Mutating a minibinder against ribosomal protein bS16

The target is bS16, a protein of the bacterial small ribosomal subunit. Every structure and outcome here comes from computation, with no assay behind it.

Target sequence: MVKIRLKRVGKKFNVIYKIVVADSRAPRDGRFIEEVGNYNPHSKSLNLKKEAIISWLNQGVKPSDTVKRLLTREKVWEEFTSLKNNKN

Starting design: DEYYYYLQQYLFYLFIKFVQEVYEEEGEPLEFEDPEDYFELFLLFAIEYHDELYENEELYDLYDDMYEQMIEDDDAYYEYIEILKQLVEEAQQ

Modelled complex:
């Protein structure tokens, strides 16, 4: 099953987080299909590839609970549900 | 030895505080069947509590050691998942 989840990369004291589309059976630090966002905790910069995320969601890919919370906070989930309700 | 115990308890206190904030935002209890949801909550904790963890290098080292053990050792992973689950349950009582 493919899902959108968080992945930590980098080394101690210099870590960034990626939002990735990956097979749920893949190792927690393993390969992923596509990076669709990232967060740098030092600069507090969150970047979401909104169009890519919505494309995966439209294909029925589920975000983890934590990723869904981030998408909701950034209004991406709201946009996804709006497009779906308009029935394209 | 005793210091690391107190440091661990402080990390767990911060995690409980973090979970309480999440629970207050949702208004619904957090309970997951998938261990990965607890693991990702542990990652989100470091995102949201970055400044608190980074303030104390030994606290950050402890968090990072837990993360690395969970990545490297499946037995450690499930042991820590049970701890995180208990902390989440405690946070919501």
């Amino acid at each position: 099953m493919v899902k959108i989840r968080l992945k930590r990369v980098g080394k101690k004291f210099n870590v960034i987080y990626k939002i990735v589309v990956a097979d749920s059976r893949a190792p927690r630090d393993g390969r992923f299909i596509e990076e669709v966002g990232n967060y740098n905790p030092h600069s507090k910069s969150l970047n979401l590839k909104k169009e890519a995320i919505i494309s995966w969601l439209n294909q029925g890919v589920k975000p983890s609970d934590t990723v869904k919370r981030l998408l909701t906070r950034e209004k991406v989930w709201e946009e996804f549900t709006s497009l779906k309700n308009n029935k394209n | 030895d005793e210091y690391y115990y107190y440091l661990q308890q402080y990390l767990f206190y911060l995690f409980i505080k973090f979970v309480q904030e999440v629970y207050e935002e949702e208004g619904e209890p957090l309970e997951f069947e998938d261990p990965e949801d607890y693991f990702e909550l542990f990652l989100l904790f470091a995102i949201e509590y970055h400044d608190e963890l980074y303030e104390n290098e030994e606290l950050y080292d402890l968090y990072d050691d837990m993360y690395e053990q969970m990545i490297e050792d499946d037995d450690a992973y499930y042991e820590y998942i049970e701890i995180l689950k208990q902390l989440v349950e405690e946070a919501q009582q």

The 93-residue binder has four helices. Helix 2 runs along the target's L6, Y17, Y39 and T66, while helix 1 meets the target's R69. Helix 3 lies against the target's R8, K12 and F13, and helix 4 reaches its R28. The binder is acidic, and many of its carboxylates pair with target arginines and lysines. This design is the first running best.

The first mutant is Y54N, in helix 2. The tyrosine rests on the target's F13 and H42 and hydrogen-bonds to the F13 backbone. With this mutation, predicted affinity holds steady. Asparagine only grazes F13, so the ring's contacts appear dispensable. The running best is unchanged.

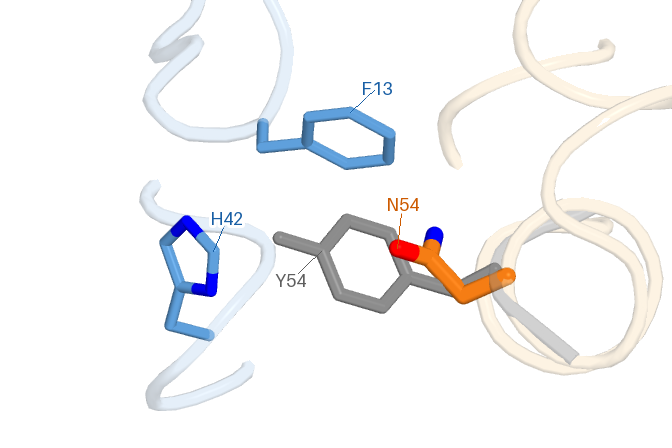
Y54N beside the target's F13 and H42, with the old side chain gray, the new one orange and target residues blue. In every panel, a dashed line is a polar contact in that particular model; the text follows the consensus of the predictions, so the two can differ.

E82Q neutralizes a helix 4 glutamate that has no stable contact with the target. Built from the running best, this mutant is predicted to bind neither more strongly nor more weakly. Glutamine makes no contact either, which probably explains the indifference, and it is not kept.

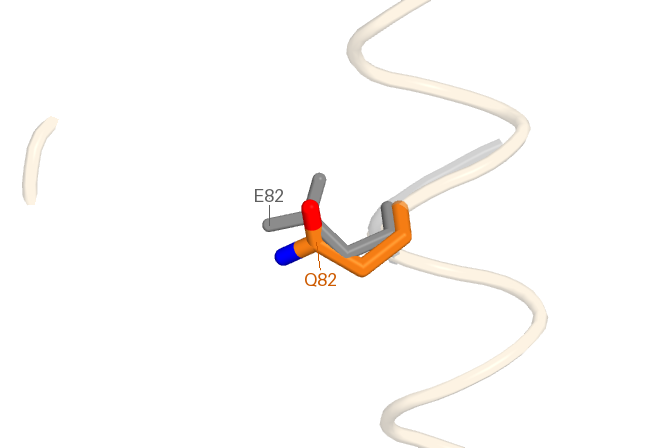
E82Q, with no target residue near enough to draw.

L44F replaces a helix 2 leucine that packs against the target's T66. Once it is introduced, the design becomes a tighter binder in the prediction. Phenylalanine keeps T66 and also reaches the target's L70, likely burying nonpolar surface that leucine leaves uncovered. This mutant becomes the running best.

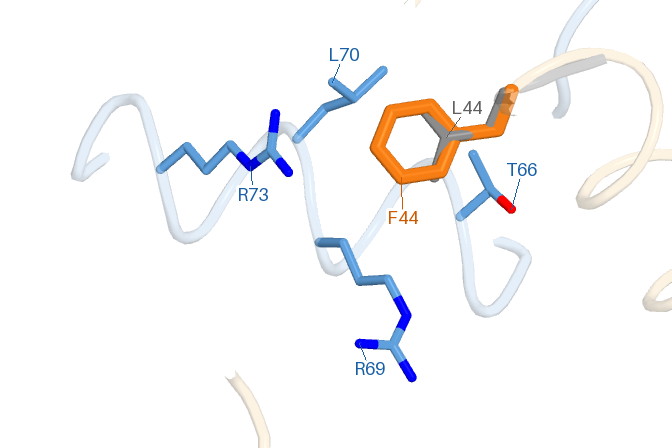
L44F with the target's T66, R69, L70 and R73.

V22I, E36D and I47M come together. In helix 1, V22 leans on the target's R69. In helix 2, E36 packs and forms a salt bridge with the target's R28, and I47 sits on its Y17 and Y39. Through these mutations, computed affinity rises. I22 and D36 make only glancing contact, whereas M47 keeps both tyrosines and adds the target's L6 and L70. A flexible methionine filling this hydrophobic patch is a plausible cause, though no mutant isolates it. All three are carried forward.

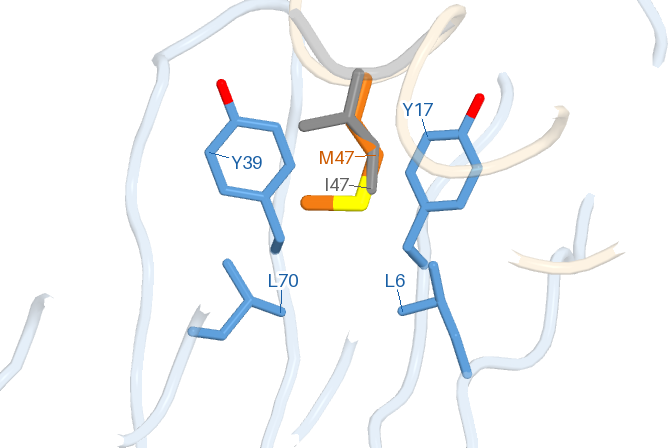
I47M among the target's L6, Y17, Y39 and L70.

L41K changes a helix 2 leucine that just brushes the target's T66. The mutant is expected to bind about as well as the running best. Lysine gains a salt bridge to the target's D65 and a hydrogen bond to T66, but these may only repay the cost of taking polar groups out of water. L41 stays.

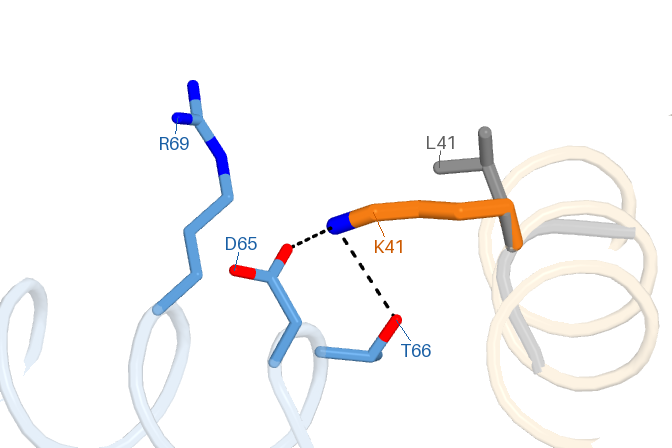
L41K near the target's D65, T66 and R69.

L41D puts the opposite charge in place of that same leucine beside the target's T66. Once it is in, the design is a weaker binder by prediction. Aspartate hydrogen-bonds to T66 and pairs with the target's R69, but the binder's D37 now lies close to the target's D65, and the bridge from binder D34 to target K3 disappears. Extra negative charge may be unwelcome near D65, where lysine is tolerated. The mutation is dropped.

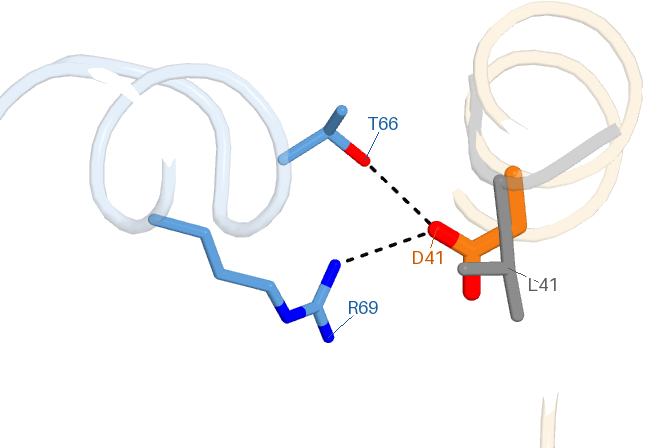
L41D with the target's T66 and R69.

The next mutant combines L43W, D64Q and D74S. In helix 2, L43 packs against the target's L6 and R8. In helix 3, D64 pairs with the target's R8 and touches its K12, and in helix 4, D74 pairs with its R28. Predicted affinity falls sharply. Tryptophan spreads onto the target's K7 and R28, Q64 trades its salt bridge for a hydrogen bond, and S74 loses contact. The binder's M70 and Y77 also let go of R28. Crowding and lost charge pairs could both contribute, and none of the three is kept.

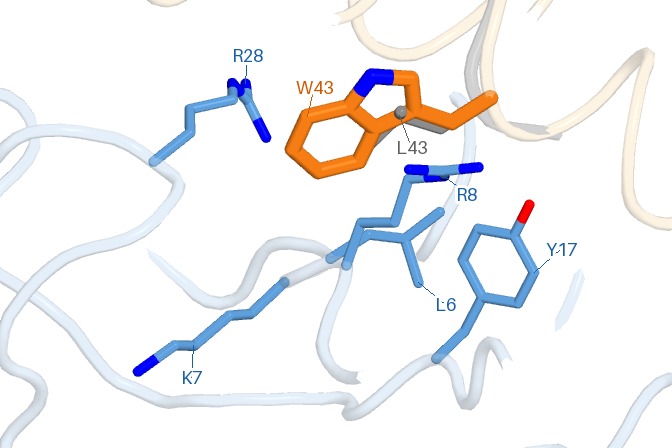
L43W with the target's L6, K7, R8, Y17 and R28.

E25A shortens a helix 1 glutamate that pairs with the target's R69 in the starting design but has no lasting partner in the running best. This mutant is modelled as neither the stronger nor the weaker binder. Alanine has no partner either, so little seems to be at stake. E25 remains.

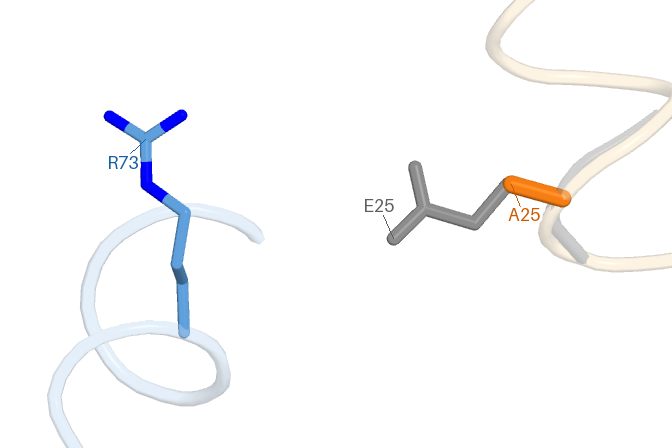
E25A near the target's R73.

E68L replaces a helix 3 glutamate that skims the target's R8. Once it is introduced, predicted binding is no tighter and no looser. Leucine finds nothing on the target to settle against, so its hydrophobicity probably goes unused. The running best stands.

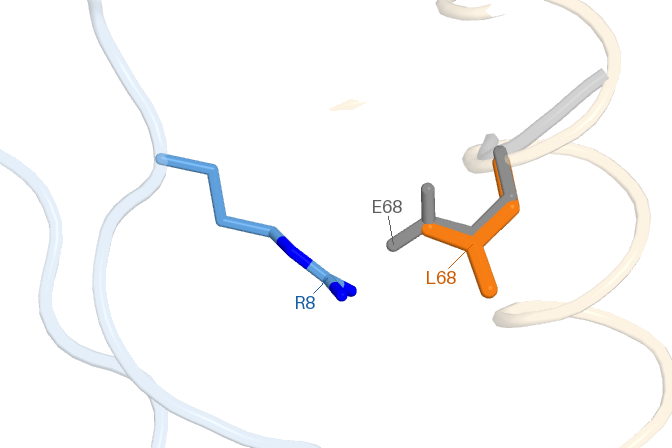
E68L near the target's R8.

Y54D revisits the tyrosine lying on the target's F13 and H42. With this mutation, computed affinity stays level. Aspartate retains F13 and gives up H42, again suggesting that the position does not need a ring. The tyrosine stays.

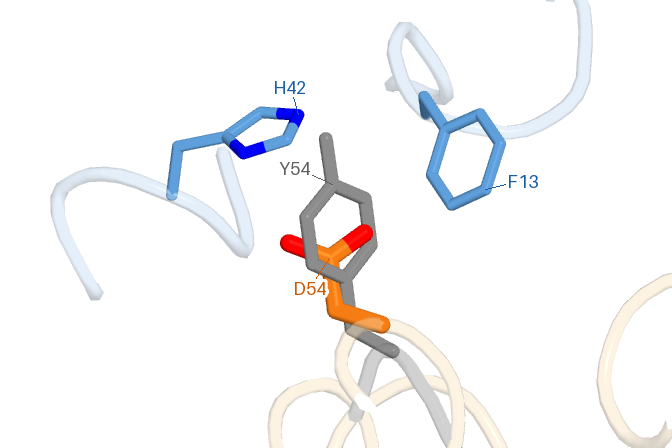
Y54D beside the target's F13 and H42.

F39Q changes a helix 2 phenylalanine that packs on the target's R28. The mutant is predicted to match the running best. Glutamine scarcely reaches R28, but the binder's D36 and E40 now engage that arginine, perhaps making up for the ring and for contacts lost elsewhere. It is not carried forward.

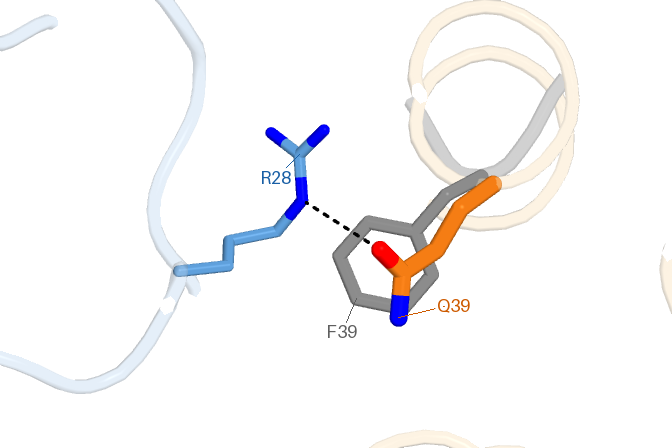
F39Q with the target's R28.

E68T returns to the glutamate at the edge of the target's R8. With threonine in place, expected binding neither tightens nor weakens. Like leucine, it makes no stable contact, so this position looks peripheral. E68 is retained.

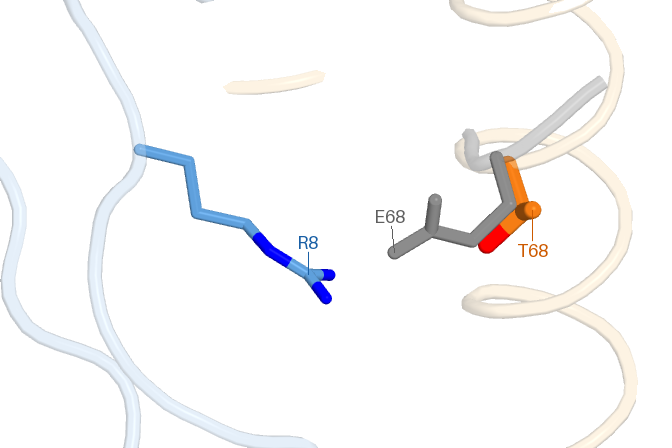
E68T near the target's R8.

E26I, F39K and F44M are made together. In helix 1, E26 forms a salt bridge with the target's R69. F39 rests on the target's R28, and F44 covers its T66, R69 and L70. Predicted affinity drops steeply. I26 loses contact, K39 hardly touches R28, and M44 keeps the ring's partners. Lysine beside an arginine may be repelled, and methionine may fill the site less well, but the contacts do not single out a cause. The running best is unchanged.

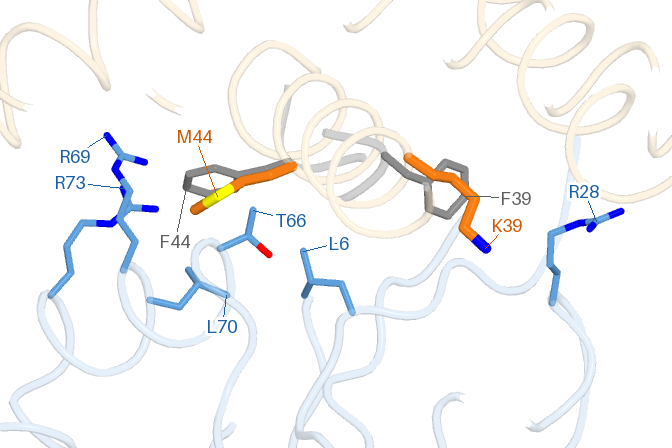
F44M and F39K with the target's L6, R28, T66, R69, L70 and R73.

D64E lengthens the aspartate that pairs with the target's R8 and packs on its K12. This mutant is computed to be neither stronger nor weaker than the running best. Glutamate preserves both interactions, so either length of acid seems to serve. D64 stays.

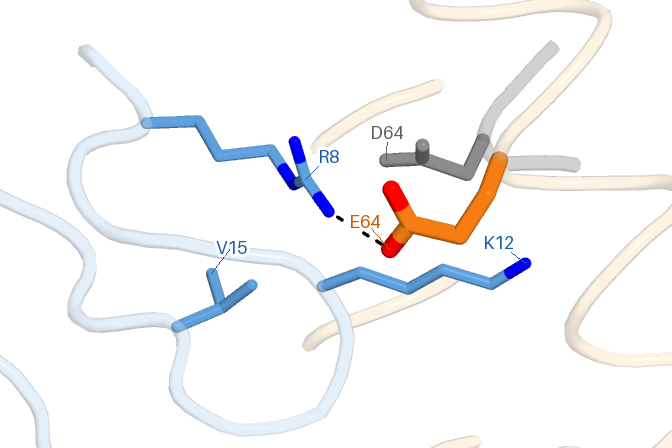
D64E with the target's R8, K12 and V15.

The next mutations are D34E, F44D and D61A. The loop residue D34 pairs with the target's K3, F44 lies over its T66, R69 and L70, and D61 in helix 3 pairs and packs with its K12. Once they are introduced, the design is predicted to be a far weaker binder. Both salt bridges vanish, and D44 touches only T66. Swapping a ring for a charge beside the target's L70 is probably costly, although its share cannot be separated from the others. All three are discarded.

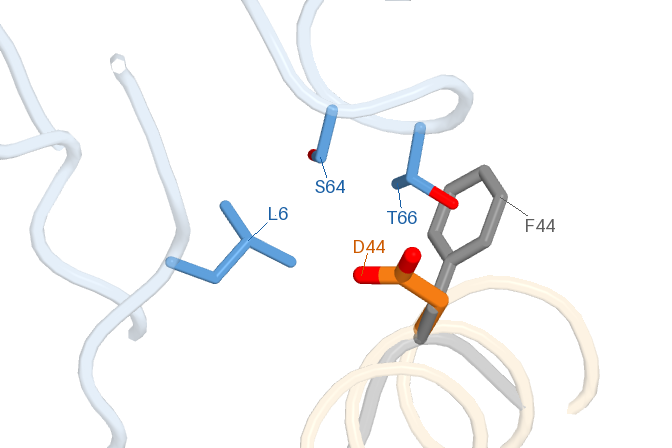
F44D with the target's L6, S64 and T66, the old binder overlaid on the new pose.

F32R, M47W and Y77Q follow as a group. The loop residue F32 packs on the target's D65, M47 sits among its L6, Y17, Y39 and L70, and Y77 in helix 4 rests on its R28. Through these mutations, modelled affinity falls. R32 pairs with D65 but approaches the target's like-charged R69. W47 adds the target's L46, while Q77 loses R28, as do the binder's M70 and D74. Repulsion, excess bulk or the loosened hold on R28 could each be responsible. None is kept.

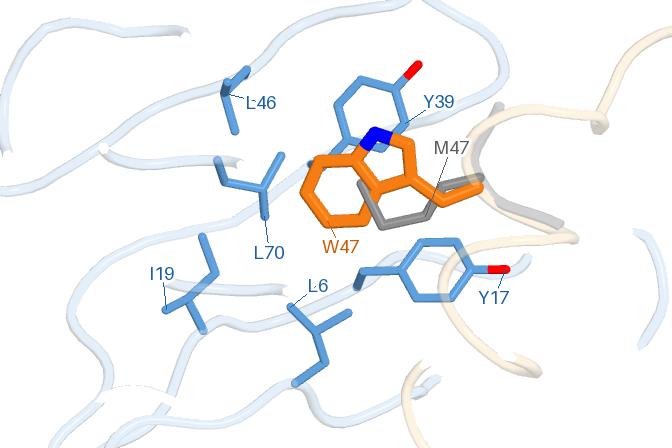
M47W among the target's L6, Y17, I19, Y39, L46 and L70.

E26F replaces the helix 1 glutamate paired with the target's R69. Built from the running best, this mutant is the stronger binder in the prediction. The ring packs against R69 and the target's T72. The binder's L30 also joins R69, and its E25 and F44 engage the target's R73. A flat ring can lie along an arginine, which may outweigh an exposed salt bridge, whereas the earlier isoleucine found no hold here. This is the new running best.

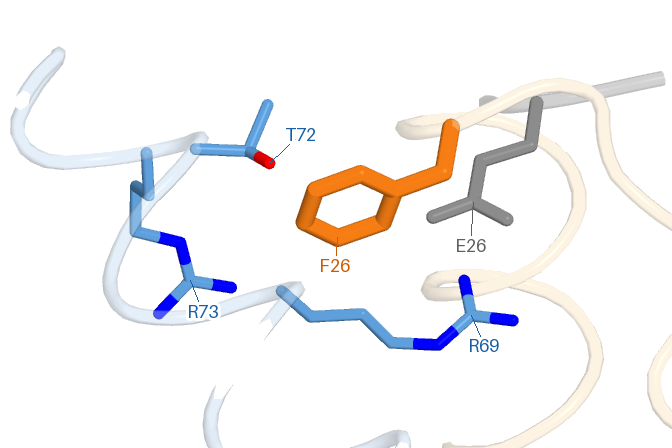
E26F with the target's R69, T72 and R73.

H50Y changes a helix 2 histidine that packs on the target's P41 and H42. Once it is introduced, predicted binding is much the same. Tyrosine keeps both contacts and adds a hydrogen bond to H42, which may gain little over bonding to water. H50 remains.

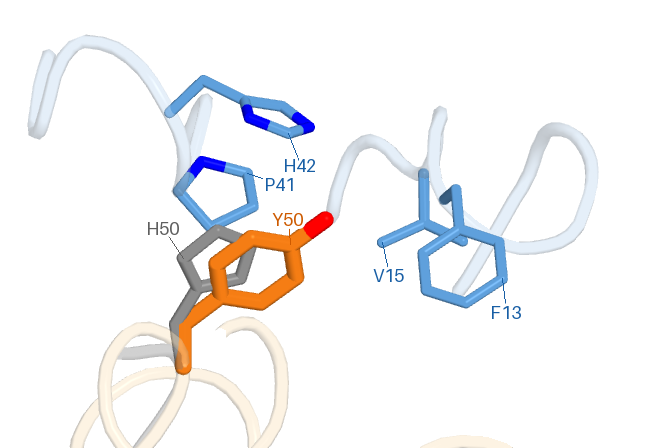
H50Y with the target's F13, V15, P41 and H42.

The best design overall carries V22I, E26F, E36D, L44F and I47M. It is predicted to bind far better than the starting design, with a confidently modelled interface.

Final design: DEYYYYLQQYLFYLFIKFVQEIYEEFGEPLEFEDPDDYFELFLFFAMEYHDELYENEELYDLYDDMYEQMIEDDDAYYEYIEILKQLVEEAQQ

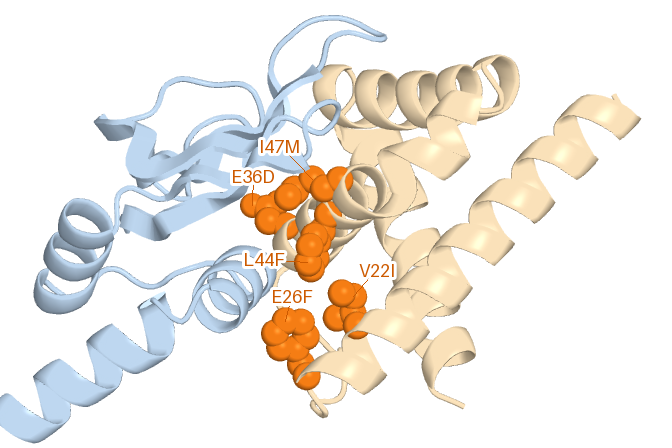
The final complex, with the target pale blue, the binder pale orange and side chains that differ from the start as orange spheres.

Against this target, the predictions favor nonpolar packing surrounded by acidic side chains. The clearest preferences are phenylalanine at binder position 44, over the target's T66 and L70, and at position 26, against its R69 and T72. Methionine at 47 appears to suit the target's L6, Y17, Y39 and L70, though it is tested only alongside other mutations. Around these, the best design pairs binder D34 with target K3, E40 with R5, E25 and E48 with R73, D51 with K44, D61 with K12, D64 with R8 and D74 with R28. Binder positions 25, 50, 54, 68 and 82 tolerate the substitutions tried, without predicted gain.

The predictions disfavor aspartate at binder position 41. Less certainly, since the evidence comes from combined mutations, they argue against giving up the ring at 44, placing tryptophan at 43 or 47, adding positive charge near target arginines, and removing the acids at 61, 64 or 74. New salt bridges and hydrogen bonds alone do not reliably improve predicted binding, while each gain here comes with broader packing against the target.